Engineer: The target is the hydrogen dependent carbon dioxide reductase subunit HycB3 from Thermoanaerobacter kivui.

Target sequence: MPNRFVIADPKRCLGCYTCIAACAFVHEEQGLQPFPRLYLTYTSEGIMPIQCRHCEDAPCAEVCPVEAIKKEGNAIIIDEKACIGCKTCLLACSFGAIDFSVQDSLEQSIFKDIKENLMQDQKTQQRIVAVKCDLCNFREEGPACVQFCPTKALKLVDGDEINKMVKNKRTVNVESLLSVYGTK

Starting binder: QNIYRYAKFLYSLKKKEGMPEGFAEVFVKFKEEHEKKGGYSLKELILSLAEKYPKYREKFEKEYEEFKNQ

In silico complex, binder last:
């Protein structure tokens, strides 16, 4: 089954950051890093968000030394609890779609009441965790960035839809070439 | 940080009430008009939305006043 990913139409995008805010909020609600997994970028066609393309070959997963990155359903997913913060996946990603968040230790949150009463001067241990788009696989409503975009600039697609678009482009390109040579 | 304050408003509005029919196309037309003029400010976006959607005017103007004070 082909993986899915979100694409954006820069002609519709306002650059309003709503998709970024929605992404951070829904991940916080899920107990994941409250950090956005897509980034507004200027292109020749205008401003648009860029995010993980959920590559079928998954080079980020191949280089992960602790195997924290795996295919789950139609997406490539990082297990944030297993991540050791080595940044190898960032180097492997051709789209710049992986970033790193700093958070308090999860271990501290489990024992917070006990440790706070006994060791009130203890500082929280920070850890570095990889974050990327996960298609909001924990949500029945689907990707929050798609749901909350005010101009409907974002849509979820799969590889079969992209393959059809590519095949159509090839046909149109050949027809344009034929018209240049005067054959129609 | 505070770069998301207006985005939080749009997120919250759509989460609670949905978007009015045609809302997306109003935003797209606004973008098209102002790109021809060299761009737009957040103030211009908020005022245009308040004019087009009077039901939400008070909420849009409140968000602008809070944004302006940062």

Every structure and outcome here is computed, with no experimental confirmation.

What do the binder mutations A7G and K15R do in round one?

Analyst: Predicted binding is stronger, and they become the running best. The starting binder has no reliable placement on the target. Now, in its first helix, G7 makes a backbone-to-backbone hydrogen bond with target C16, while R15 forms a salt bridge with target E29 and rests against F148. Glycine may allow a closer approach, but neither mutation can be credited separately.

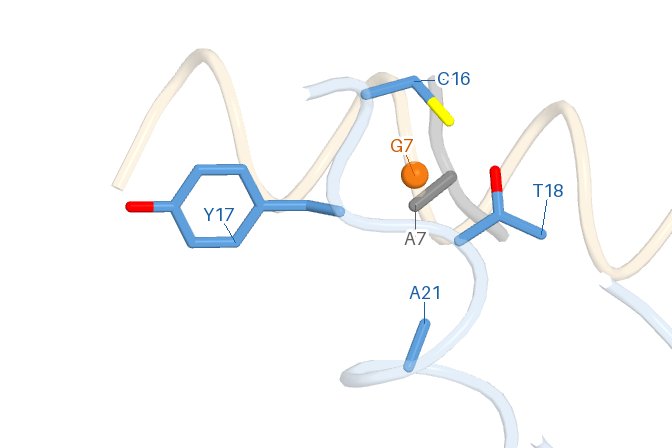
A7G beside target C16, Y17, T18 and A21, with old side chains gray, new ones orange and target residues blue. Only one of the repeated predictions is pictured each time, with dashes for its possible hydrogen bonds; only those that persist from model to model count as bonds in the text.

Engineer: What about L10F with K31I?

Analyst: The pair is far inferior by the score, and placement becomes uncertain. L10 had packed against target C16 and T18, while K31, in the second helix, hydrogen-bonded to the backbone of target P10 and C13. Isoleucine's side chain cannot make those bonds, and phenylalanine may be too bulky. Either could be responsible.

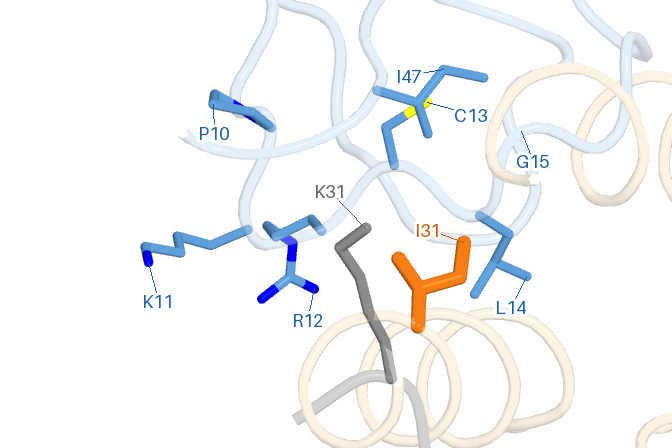
K31I, overlaid on the earlier pose, near target P10 through G15.

Engineer: And F23Y, in the second helix?

Analyst: It strengthens predicted binding and is kept. Both rings touch target P150, so that contact doesn't explain the gain. Elsewhere, binder F27 reaches P150, and K31 gains target L14 while losing its bond to P10, suggesting the helix settles a little differently.

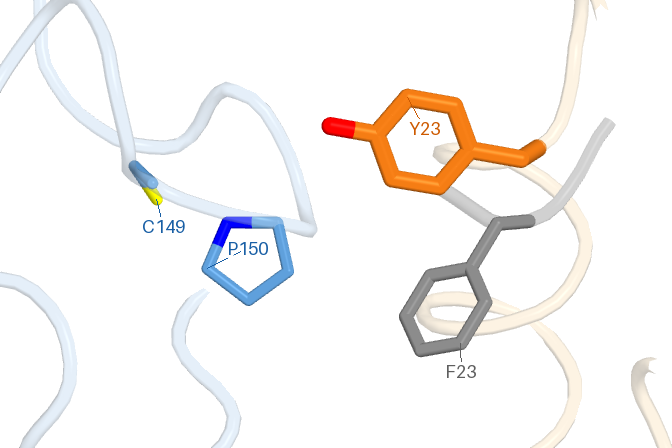
F23Y with target C149 and P150.

Engineer: How do Y4I and Y23W compare with that running best?

Analyst: Predicted binding is much weaker. Y4 covered target Y17, I20 and A21, whereas isoleucine reaches only Y17. W23 gives up P150, the pose shifts, and binder K8 leaves target F25. The shorter side chain, the larger ring or both may unseat the binder.

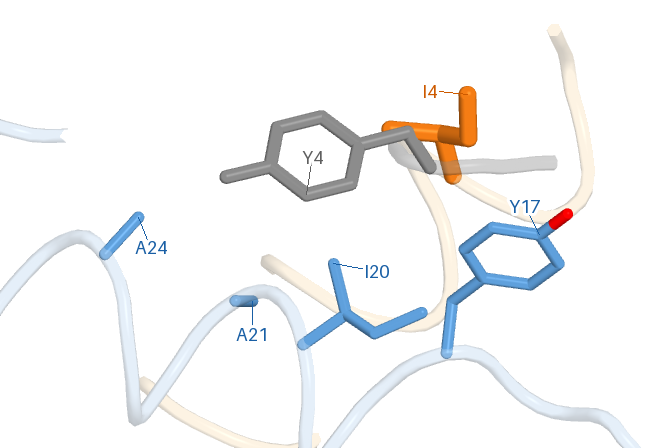
Y4I with target Y17, I20, A21 and A24.

Engineer: What happens with I3P?

Analyst: The score is essentially unchanged, so I3 stays. Proline touches target Y17 just as isoleucine does. It often disrupts helices, but is probably tolerated this close to the start of one.

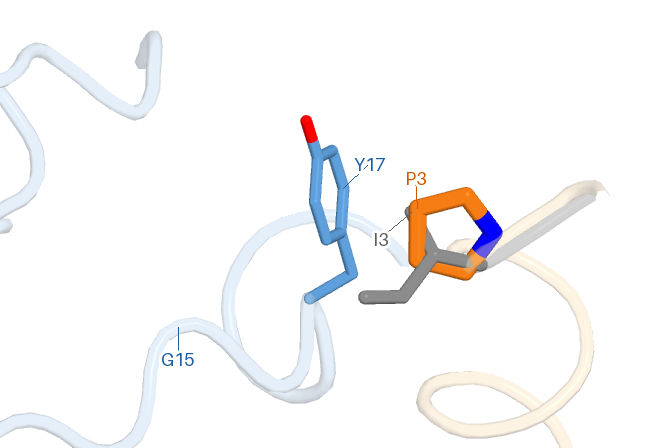
I3P with target G15 and Y17.

Engineer: And V28A?

Analyst: Predicted binding is far weaker, with no dependable pose. V28 sat against target R12 and T151. Alanine removes just two methyl groups, so that snug packing seems important for seating the second helix.

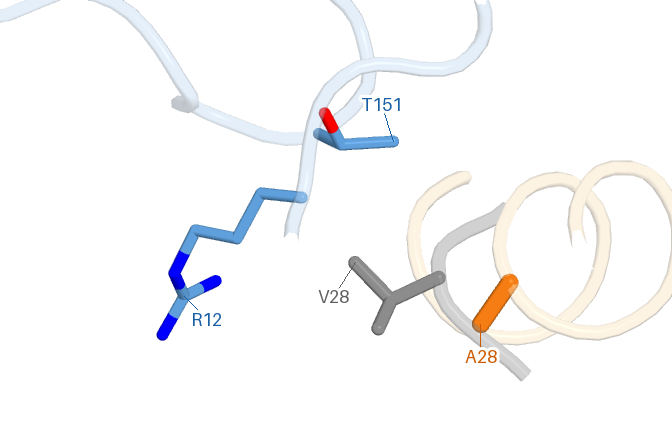
V28A with target R12 and T151.

Engineer: What does A24Y do, one helical turn earlier?

Analyst: By the score it is greatly inferior. A24 lay against target T151 and K152, and with tyrosine the binder has no convincing placement. There is probably too little room for a ring.

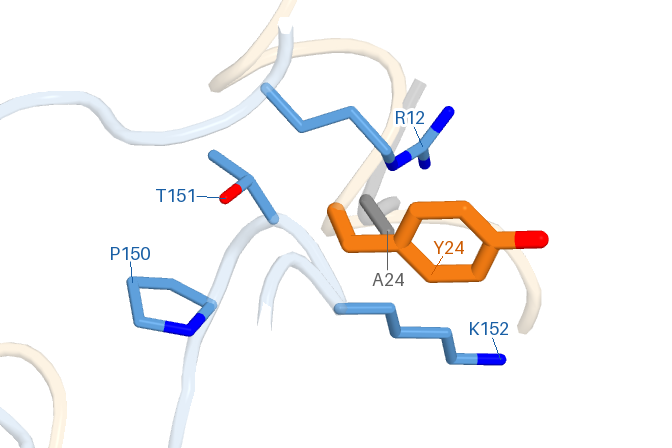
A24Y, overlaid on the earlier pose, near target R12, P150, T151 and K152.

Engineer: The next round combines F27Y and S48L.

Analyst: That weakens predicted binding. Y27 keeps phenylalanine's contacts with target P150 and T151 and adds L14, but binder K8 loses target F25. Position 48, in the third helix, makes no lasting contact with either side chain. These contacts don't clearly explain the decline.

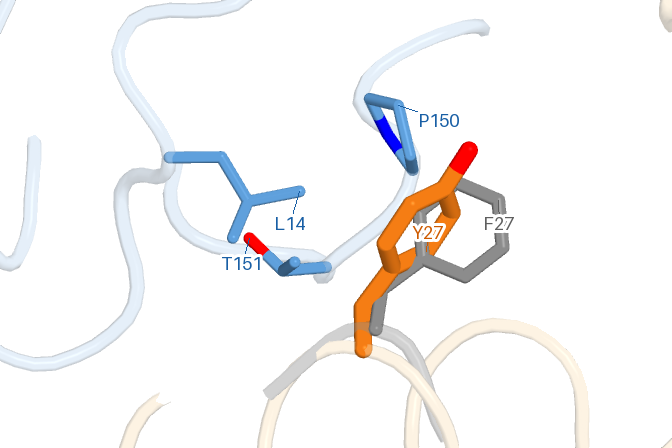
F27Y with target L14, P150 and T151.

Engineer: How does E25K fare?

Analyst: It is far inferior by the score, and the pose becomes unreliable. Binder E25 formed a salt bridge with target R12. Lysine puts a positive charge near that arginine, so repulsion is a plausible cause.

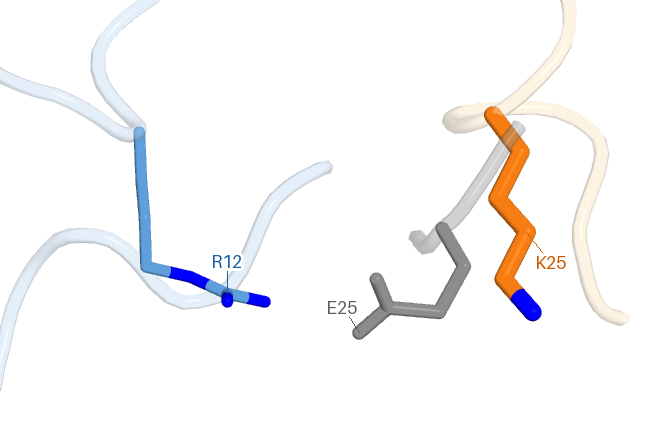
E25K with target R12.

Engineer: What about K8Y with Y23L?

Analyst: Together they give much weaker predicted binding. Y8 still touches target F25, as lysine did, but L23 only grazes target P150. Binder K31 regains its bond to target P10 while leaving R12 and L14. Losing the ring at 23 may loosen the second helix, though Y8 could contribute.

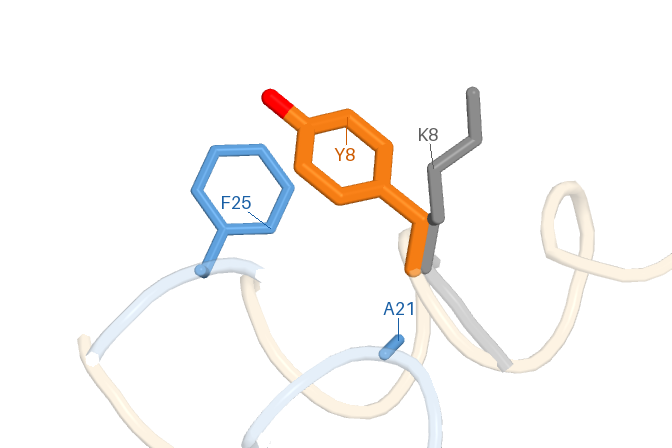
K8Y with target A21 and F25.

Engineer: And I3W with A24N?

Analyst: This pair is superior by the score and becomes the running best. W3 keeps the contact with target Y17. N24 trades alanine's T151 contact for packing and a backbone hydrogen bond at target P150, and retains K152. A compact amide plausibly suits this exposed backbone, though the mutations share the credit.

Binder K8 also gains target A21, and binder Y40 gains C16. Binder K31 leaves target K11, and the salt bridge from binder E25 disappears, so that bridge seems dispensable here.

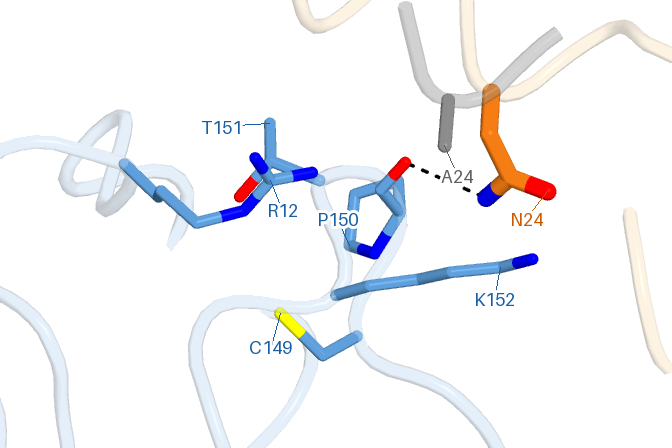
A24N with target R12 and C149 through K152.

Engineer: From there, what do W3P and F27Y do?

Analyst: Predicted binding is weaker. P3 still meets target Y17, and Y27 still meets P150, so the contacts offer little explanation. Proline has less surface than tryptophan, and F27Y is again part of a decline, but their effects can't be separated.

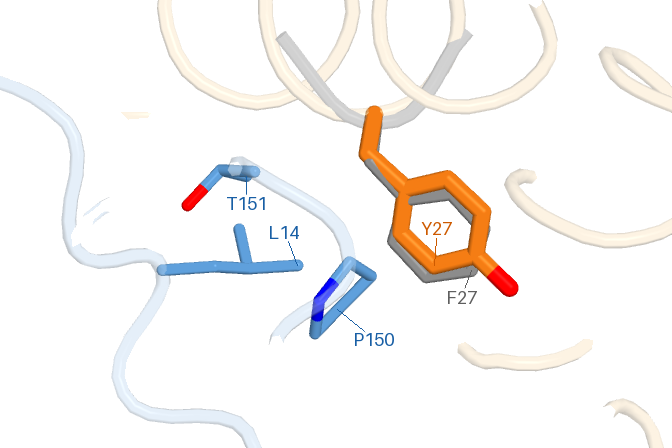
F27Y with target L14, P150 and T151.

Engineer: What about F30Q?

Analyst: It is markedly inferior by the score, leaving no trustworthy pose. F30, in the second helix, only brushed target L14, which hardly accounts for this. The ring may instead support the binder's own core, where polar glutamine would be a poor substitute.

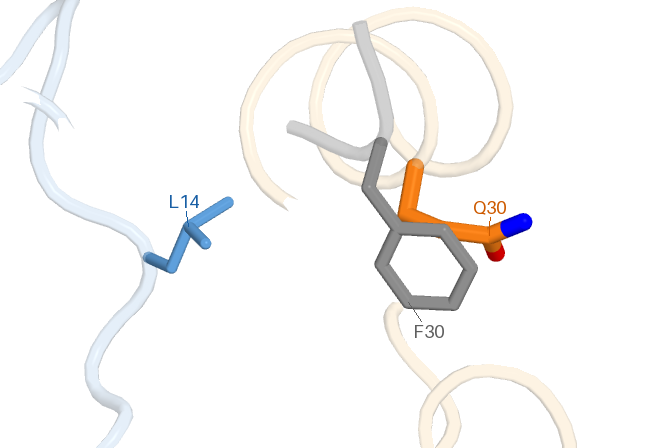
F30Q with target L14.

Engineer: And N24A with V28A?

Analyst: Predicted binding becomes far weaker. A24 touches target P150 but loses the hydrogen bond and K152, while position 28 moves from target T151 to L14. Binder K8, K14 and Y40 lose contacts with target F25, Q147 and C16 respectively, although R15 gains F25. The binder appears to sit differently, consistent with the earlier cost of V28A alone.

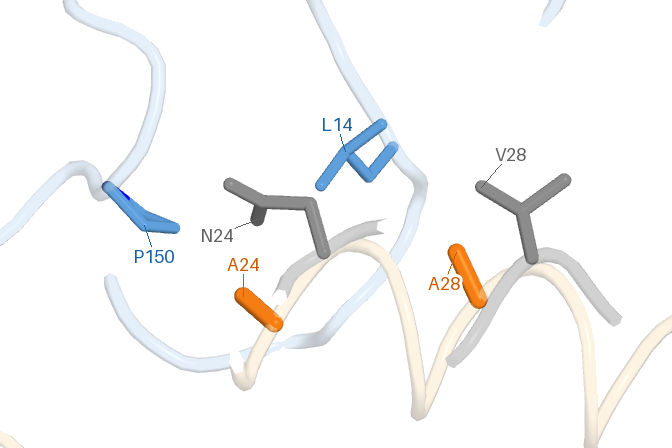
N24A and V28A near target L14 and P150, with the old binder overlaid on the new pose.

Engineer: What if V28A comes with F27Y?

Analyst: That too is far inferior by the score. F27 had packed against target P150 and V28 against T151, and now the placement is uncertain. V28A could account for this, and tyrosine does not compensate.

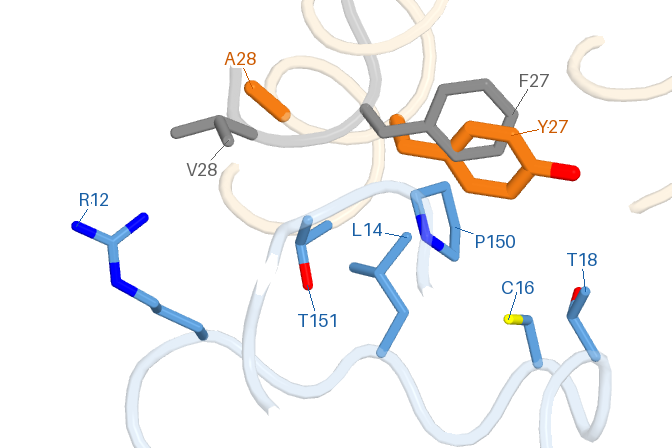
F27Y and V28A with target R12, L14, C16, T18, P150 and T151.

Engineer: How about S12L with E44K?

Analyst: Predicted binding is stronger, and both are kept. S12 had no stable contact, whereas L12 packs against target F25, although binder K8 loses target A21. Position 44, in the third helix, has no consistent contact before or after. Leucine against an aromatic ring is the likelier explanation, but the charge reversal may matter too.

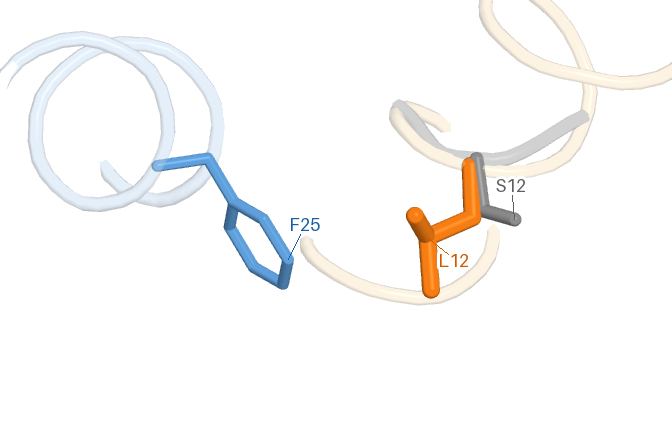
S12L with target F25.

Engineer: Which design is best overall?

Analyst: That one, carrying I3W, A7G, S12L, K15R, F23Y, A24N and E44K. It is far superior to the start by the score, with a confidently predicted interface.

Final binder: QNWYRYGKFLYLLKRKEGMPEGYNEVFVKFKEEHEKKGGYSLKKLILSLAEKYPKYREKFEKEYEEFKNQ

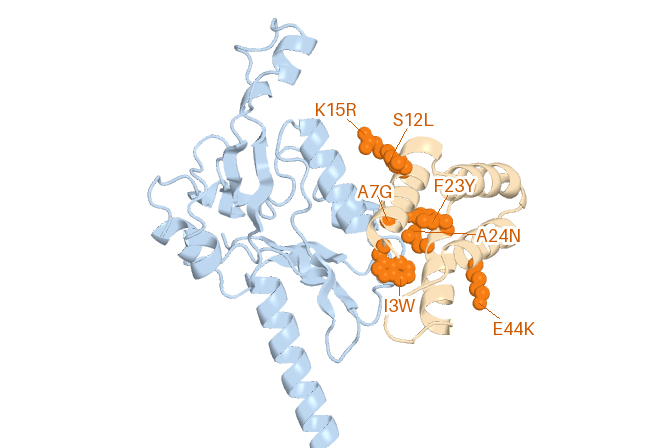
The whole final complex, with the target pale blue, the binder pale orange and side chains that differ from the start as orange spheres.

Engineer: So what does this target want from a binder?

Analyst: The predictions favor hydrophobic packing from two helices, supported by hydrogen bonds to the target's backbone. On the first helix, W3 and Y4 cover target Y17, I20 and A21, tiny G7 meets the C16 backbone, and L10 fits against C16 and T18. Binder K8, Y11 and L12 gather around target F25, while Y11, K14 and R15 touch F148. Positively charged R15 also pairs with target E29.

On the second helix, they favor tyrosine at 23, a compact hydrogen-bond donor at 24, phenylalanine at 27 and valine at 28, around target P150 to K152. Binder K31 and the loop residue Y40 bond to the backbone of target C13 and C16, respectively.

The clearest things to avoid are a large ring at binder position 24, a positive charge at 25, shrinking V28 and making F30 polar. Y4I, K8Y, L10F, Y23W, Y23L, F27Y and K31I also look unpromising, but each appears only in a pair, so their individual costs remain uncertain.